The target is a BACON domain-containing protein from Bacteroidota: MWKYFMIILTAMCCVCCKEKNTLPLKISTRQIEVAKAGGEYNVTITGDKWWLLPYVMIDRKYIDEVKVSYEGEGNKKLPVKIEGEWFTLLQKDNETLYIKIAGNDTGKDRTLLILLQSYNYFPDVLVIQKGK

The starting binder is a nanobody, numbered sequentially along its chain: QVQLVESGGGLVQAGGSLRLSCAASGSTDILRPMGWYRQAPGKQRELVAVIFPRGYTYYADSVEGRSTISSDNAKNTVYLQLSSLKPEDTAVYYCNALYFSVSEIGEQQDYWGQGTQVTVSS

Structure prediction before any mutation:
């Protein structure tokens, strides 16, 4: 009888040992579904300063064969544009992430995970593109 | 699952140095970004440094110029070298494996170690 309750309590205890980070940012969407033909998208990000990380994940693998353009004043430069084989990411302004996705001729669905940072927070935006 | 074990903390005089280690276990193929956080008594946990695959690093302003984060992927270990230590660096230092969500599988949370105490005396 209480074995079911003890299993639930054990799972809740394990969840209590794991912390969920509450983002200080508002992100208009965390997931974008893209047709085979591709497209262009804007994601609105407000609430605090944010920037691109100079890496992406494609199909759950880190990819660093990308072109990264940097901007900044003073002693610190931050990534503002990332160009890959089939995508372009651009921080158009302080509140807008622009995403351009080329057509998908591979015949398979593919994913792009866009990695962001706002100080000690590391949100992401997932792009899922159909292959058919 | 990933388990993180910190070591290398201790008591050190101001101006001294320590190297903290974080060994990850439960996977031989860890691709996650790893970081160090710290929490002083009565304060919120704050980022110290993070390292990503291929060497991207970010440092909090409070430790910039006095810390170096590095990794040894063969040992699944991340290091934080602290130098020119000050009494205000006194805290419990936590290792973290940063989790990036992926919508179909992205329900995993950040993984944390139990912490290692660093105490800097004047």
């Amino acid at each position: 009888m209480w074995k079911y309750f003890m299993i639930i309590l054990t799972a809740m205890c394990c969840v209590c040992c794991k912390e969920k980070n509450t983002l200080p940012l508002k992100i208009s969407t965390r997931q974008i579904e893209v047709a085979k033909a591709g497209g262009e998208y804007n994601v609105t990000i407000t609430g605090d300063k944010w920037w691109l990380l100079p890496y992406v994940m494609i199909d759950r693998k880190y990819i660093d064969e990308v072109k990264v353009s940097y901007e900044g004043e003073g002693n610190k430069k931050l990534p503002v544009k990332i160009e890959g084989e089939w995508f372009t990411l651009l921080q158009k302004d302080n509140e807008t992430l622009y995403i351009k996705i080329a057509g998908n001729d591979t015949g398979k669905d593919r994913t792009l995970l866009i990695l962001l940072q706002s100080y000690n927070y590391f949100p992401d935006v997932l792009v899922i593109q159909k292959g058919k | 699952q990933v388990q993180l074990v910190e070591s290398g903390g201790g008591l050190v005089q101001a101006g001294g140095s320590l190297r903290l280690s974080c060994a990850a276990s439960g996977s031989t193929d860890i691709l996650r970004p790893m970081g160090w956080y710290r929490q002083a008594p009565g304060k919120q946990r704050e980022l110290v440094a993070v390292i990503f695959p291929r060497g991207y690093t970010y440092y909090a302003d409070s430790v910039e110029g006095r810390s170096t984060i590095s990794s040894d992927n063969a040992k699944n270990t991340v290091y934080l070298q602290l130098s020119s230590l000050k009494p205000e660096d006194t805290a419990v230092y936590y290792c973290n494996a940063l989790y990036f969500s992926v919508s179909e599988i992205g329900e995993q949370q950040d993984y944390w170690g139990q912490g290692t105490q660093v105490t800097v005396s004047s």

Every structure and binding effect described here is computed rather than measured.

## Mutant 1: P53L/Y58L/S101K

In the starting binder, P53 and Y58 of CDR2 rest against target Y62 and W51/Q117, respectively, while S101 of CDR3 hydrogen-bonds to target D124. Is P53L/Y58L/S101K expected to keep, gain or lose binding?

Prediction: Likely to lose binding. No reliable bound structure emerges, so the loss cannot be traced to one mutation. The starting design remains the current lead.

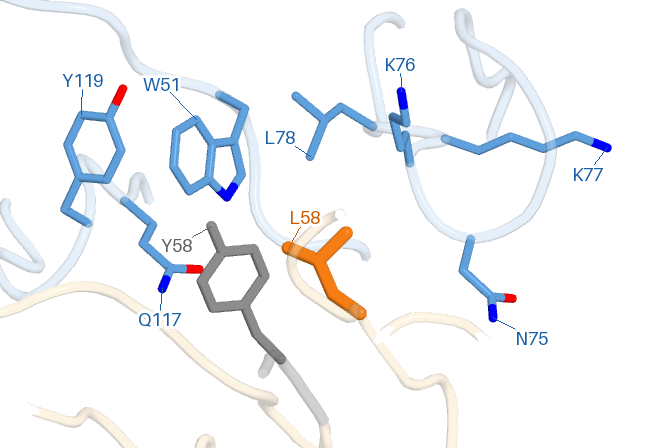
Y58L is shown near target W51, Q117 and Y119, with the old side chain gray, the new one orange and target residues blue. Dashes in these pictures mark polar contacts in a single prediction; a bond that most other predictions lack is treated as absent in the text.

## Mutant 2: R54F/S103D

Binder R54 in CDR2 forms a salt bridge with target D64 and a backbone hydrogen bond to Y55. Binder S103 in CDR3 grazes target L126. If the binder carried R54F/S103D, would binding get stronger?

Prediction: Yes, it would, and this becomes the current lead. F54 lies against target Y55, Y62 and D64, and D103 pairs with target R60. The binder shifts, giving up some contacts elsewhere. Aromatic packing, the new salt bridge or both may explain the gain.

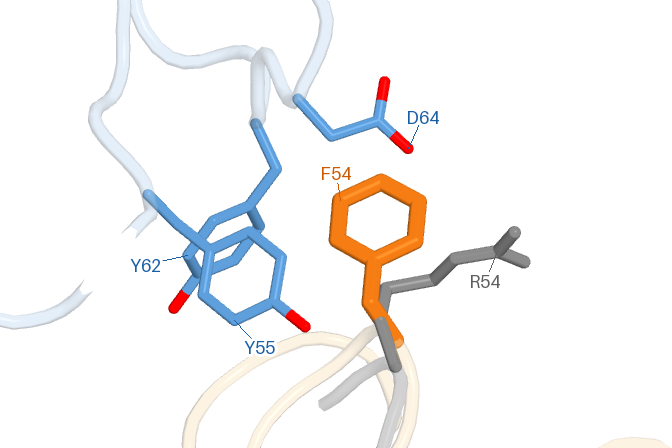
R54F is shown with target Y55, Y62 and D64.

## Mutant 3: R32F

Binder R32 in CDR1 only brushes target Y62. Is R32F an improvement over the current lead?

Prediction: Yes, an improvement, and it is carried forward. F32 packs against target Y62. As the binder moves, its P33 reaches target F122 and its P53 reaches target Y55, though contacts from its Y56 and V102 are lost. A phenyl ring probably suits this aromatic surface better than a flexible, charged chain.

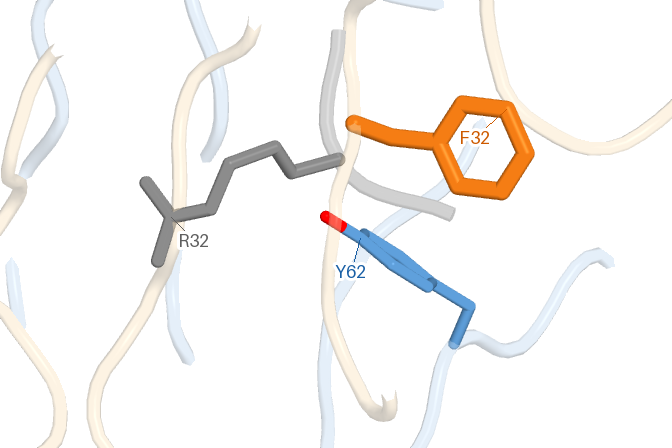
R32F is shown beside target Y62.

## Mutant 4: P53S/F54K/D103T

Binder P53 and F54 both lean on target Y55 and Y62, with F54 also reaching target I63 and D64. Binder D103 now only grazes target R60. Is binding gained or reduced with P53S/F54K/D103T?

Prediction: Greatly reduced, so the current lead stands. The mutant cannot be placed with confidence. Putting polar side chains against the target's tyrosines may be to blame, but the mutations are not separated.

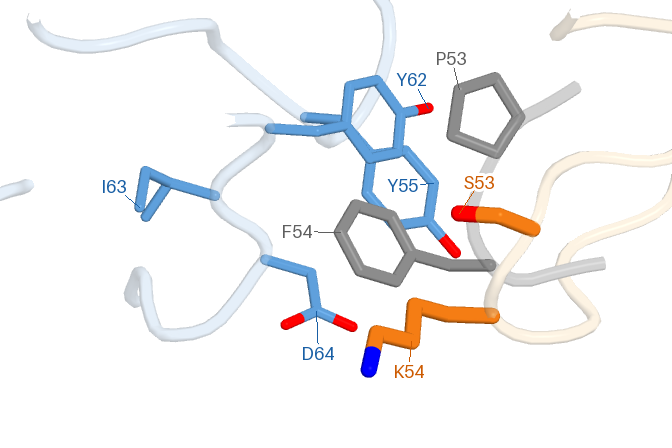
F54K and P53S are shown with target Y55, Y62, I63 and D64.

## Mutant 5: F54W

Binder F54 sits among target Y55, Y62, I63 and D64. Would you keep the F54W mutant or drop it?

Prediction: Drop it; binding suffers badly. There is no dependable model of the complex. Tryptophan is also aromatic, so the result suggests that its larger double ring does not fit this site.

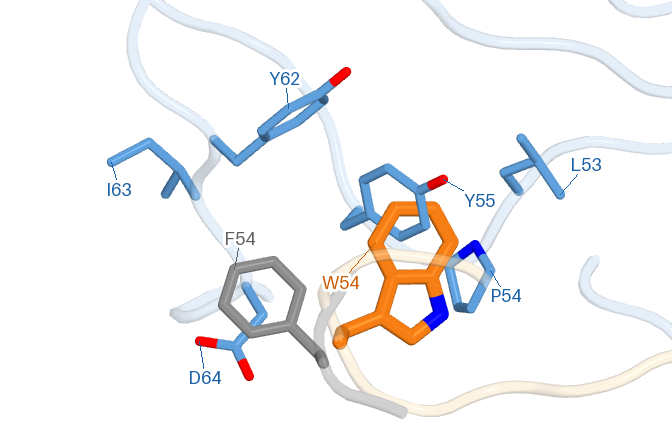
F54W is laid onto the earlier design's pose, beside target Y55, Y62, I63 and D64.

## Mutant 6: V50I/Y56R/Q108D

In the binder's CDR2, V50 touches target F122, and Y56 covers target P54 and Y55. In CDR3, Q108 hydrogen-bonds to target D124 and the F122 backbone. Does V50I/Y56R/Q108D strengthen binding?

Prediction: No, binding gets much weaker, and the mutant is discarded. Its position on the target is uncertain. D108 might repel target D124, and R56 gives up a packing ring, but neither effect is isolated.

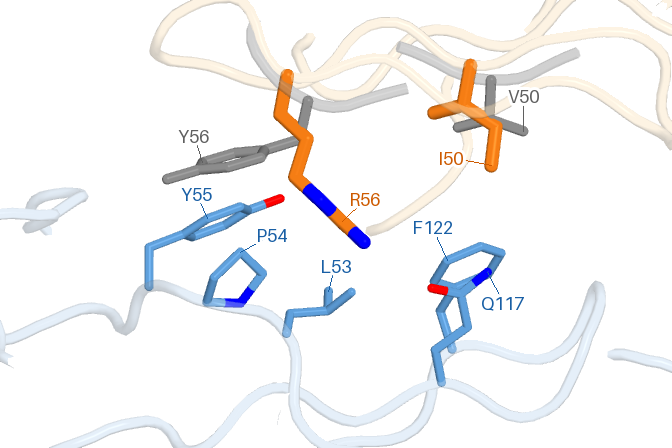
Y56R and V50I are shown with target L53, P54, Y55 and F122.

## Mutant 7: P53M/V102W

Binder P53 contacts target Y55 and Y62. In CDR3, V102 touches target R60 and makes a backbone hydrogen bond to it. Would you expect P53M/V102W to keep, gain or lose binding?

Prediction: Likely to lose binding, so neither mutation is kept. M53 retains both tyrosines and adds a backbone hydrogen bond to target Y55, while W102 spreads over target M57, R60, L113 and L126. However, the binder shifts and its F32 leaves target Y62. The extra bulk may add local contacts at the expense of overall fit.

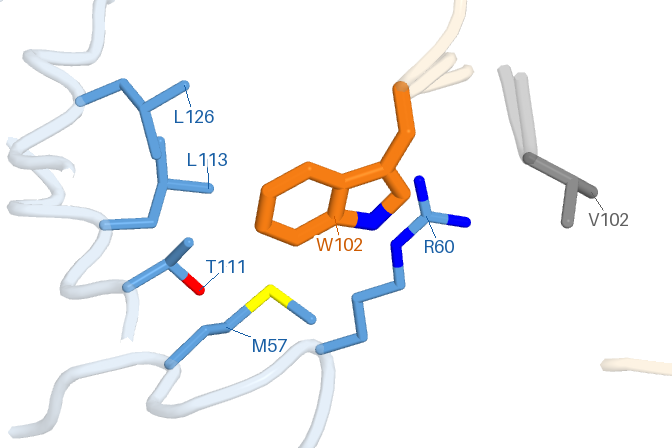
V102W is shown near target M57, R60, L113 and L126, with the old binder laid onto the new pose.

## Mutant 8: P33F

Binder P33 in CDR1 rests on target F122. With P33F, would binding get stronger?

Prediction: Yes, it would, and P33F joins the current lead. F33 still meets target F122, and a shift brings binder F100 onto target L115. Binder F32, L98 and V102 lose their packing with target Y62, F122 and R60, respectively. Ring-to-ring contact with F122 plausibly outweighs these losses, and removing proline may also let the loop adjust.

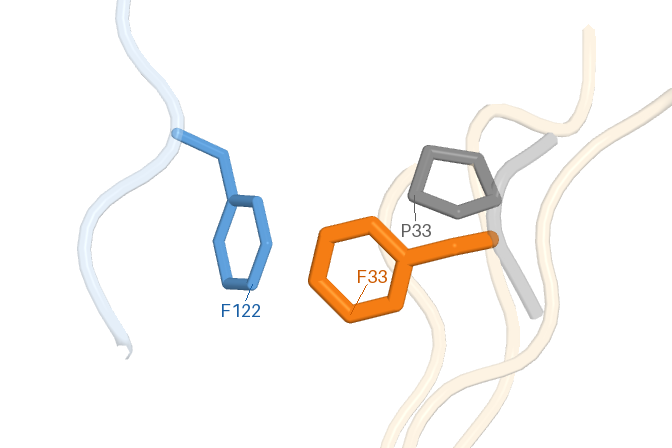
P33F is shown beside target F122.

## Mutant 9: I30F/F100L

Binder I30 in CDR1 nestles against target M57, R60 and Y62, and F100 in CDR3 covers target M57, L113 and L115. Does I30F/F100L improve on the current lead?

Prediction: No, it is a step backward and is set aside. In the shifted complex, F30 misses target Y62, and L100 only skims target M57, Y62, L113 and D124. Looser packing at either position could explain the loss.

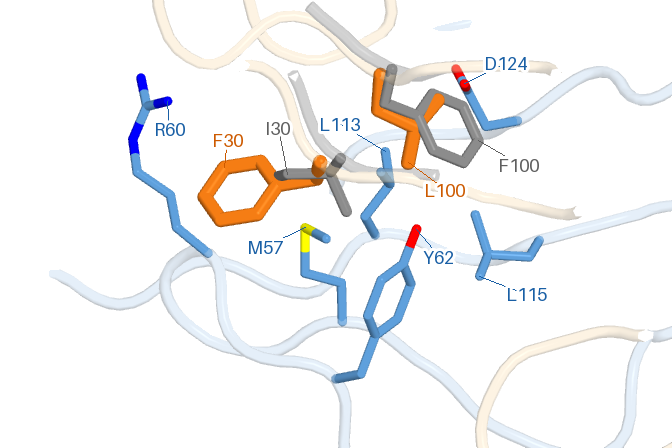
F100L and I30F are shown with target M57, R60, Y62, L113 and L115.

## Mutant 10: F54H/I105L

Binder F54 occupies the patch around target Y55 and Y62, while I105 in CDR3 touches target R60, T111 and L126. Is binding gained or reduced with F54H/I105L?

Prediction: Sharply reduced, leaving the current lead in place. No trustworthy binding arrangement is found. Histidine may be too polar for the tyrosine patch, although leucine's different branching could also matter.

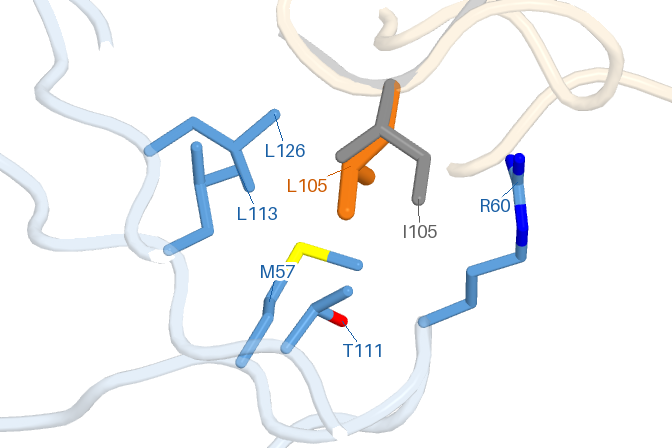
I105L is shown with target R60, T111, L113 and L126.

## Mutant 11: I30Y

Binder I30 spans target M57, R60 and Y62. Would you keep I30Y or drop it?

Prediction: Drop it; binding suffers. Of those target residues, Y30 retains only R60. Phenylalanine here also loses target Y62, which suggests that a compact, branched side chain fits better than a ring.

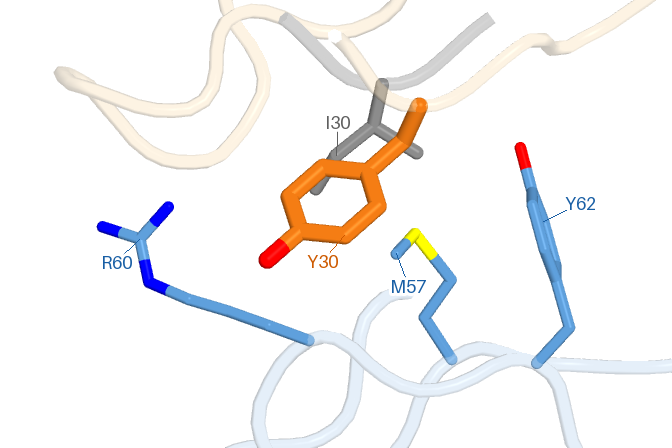
I30Y is shown with target M57, R60 and Y62.

## Mutant 12: L98R

Binder L98 in CDR3 now makes only glancing contact with target F122. Does L98R strengthen binding?

Prediction: Yes, it strengthens binding and is carried forward. R98 touches target F122 just as lightly, so the contacts do not explain the gain.

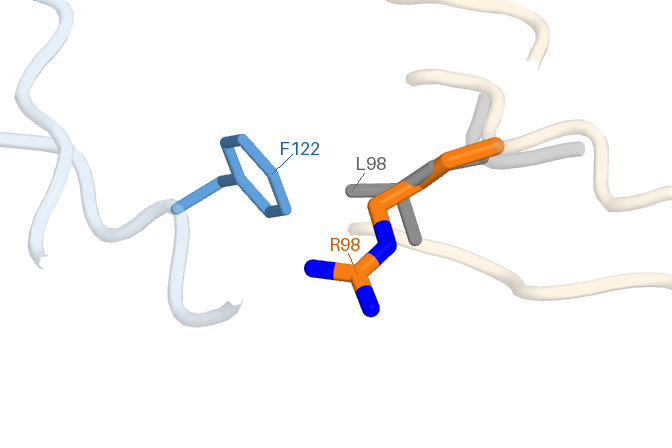
L98R is shown beside target F122.

## Mutant 13: G106S/Q109L/D110E

In the binder's CDR3, G106 brushes target L113 and D124, while Q109 and D110 have no lasting contact with the target. Is G106S/Q109L/D110E expected to keep, gain or lose binding?

Prediction: Likely to gain binding, making this the current lead. S106 also grazes target L126, but L109 and E110 still find no steady partner, and binder I105 loses target T111 and L113. The contacts offer no clear explanation, and no single mutation can take the credit.

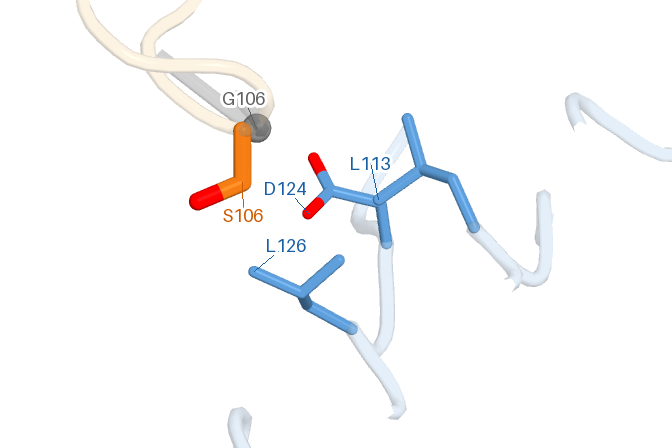
G106S is shown with target L113, D124 and L126.

## Mutant 14: Q108R

Binder Q108 hydrogen-bonds to target D124 and the backbone of target F122. If the binder carried Q108R, would binding get stronger?

Prediction: No, it would weaken instead, so Q108 stays. R108 keeps the backbone bond and forms a salt bridge with target D124, but binder I30 loses target R60. The charge pair may not repay the cost of accommodating a longer side chain and stripping away its water.

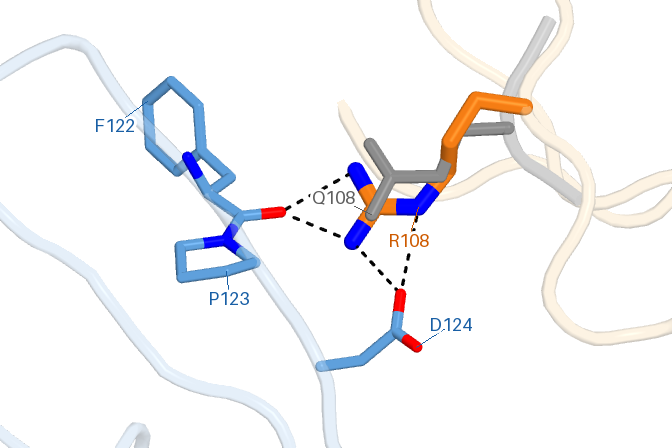
Q108R is shown with target F122, P123 and D124.

## Mutant 15: F32I/F54L/D103E

Binder F32 now lies against target L53, L115 and F122. Binder F54 covers target Y55, Y62, I63 and D64, and binder D103 grazes target R60. Is F32I/F54L/D103E an improvement over the current lead?

Prediction: No, it is a large step backward and is dropped. I32 only brushes target Y62, L54 misses target I63, and E103 has no stable contact. Binder I30 and P53 also lose target R60 and Y55, respectively. The smaller side chains at 32 and 54 probably leave both patches underfilled, though each mutation's share is unknown.

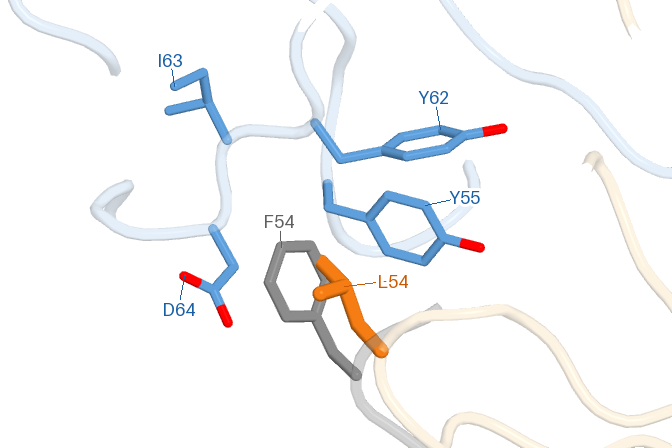
F54L is shown with target Y55, Y62, I63 and D64.

## The resulting design

The best design is mutant 13, which carries R32F/P33F/R54F/L98R/S103D/G106S/Q109L/D110E: QVQLVESGGGLVQAGGSLRLSCAASGSTDILFFMGWYRQAPGKQRELVAVIFPFGYTYYADSVEGRSTISSDNAKNTVYLQLSSLKPEDTAVYYCNARYFSVDEISEQLEYWGQGTQVTVSS

It is predicted to bind far better than the starting design, and its interface is modelled with confidence.

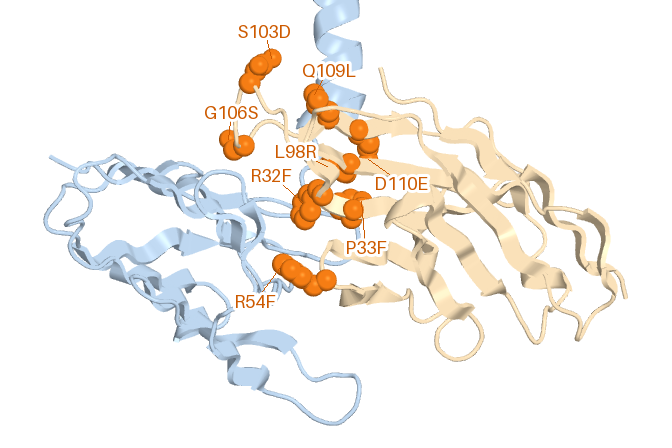
The final complex is shown with the target pale blue, the binder pale orange and side chains that differ from the start as orange spheres.

## What this target wants from a binder

The predictions favor phenylalanines against the target's aromatic and hydrophobic surface. Binder F32 and F33, each a predicted gain as a single mutation, gather around target F122. Binder F54 covers target Y55, Y62 and I63, and binder F100 covers target M57, L113 and L115.

Around these rings, the predictions favor compact nonpolar residues: binder I30 and, less certainly, P53, V102 and I105. They also prefer neutral Q108, which hydrogen-bonds to target D124 and the F122 backbone. Binder R98 and the S106/L109/E110 combination help for reasons the contacts do not reveal.

The predictions argue against tryptophan at binder position 54, a ring at 30 and a charge at 108. Mutants that replace F32, F54 or F100 with aliphatic or polar residues also fare worse, though always alongside other mutations. An added contact or salt bridge does not ensure a predicted gain, particularly when packing elsewhere is lost.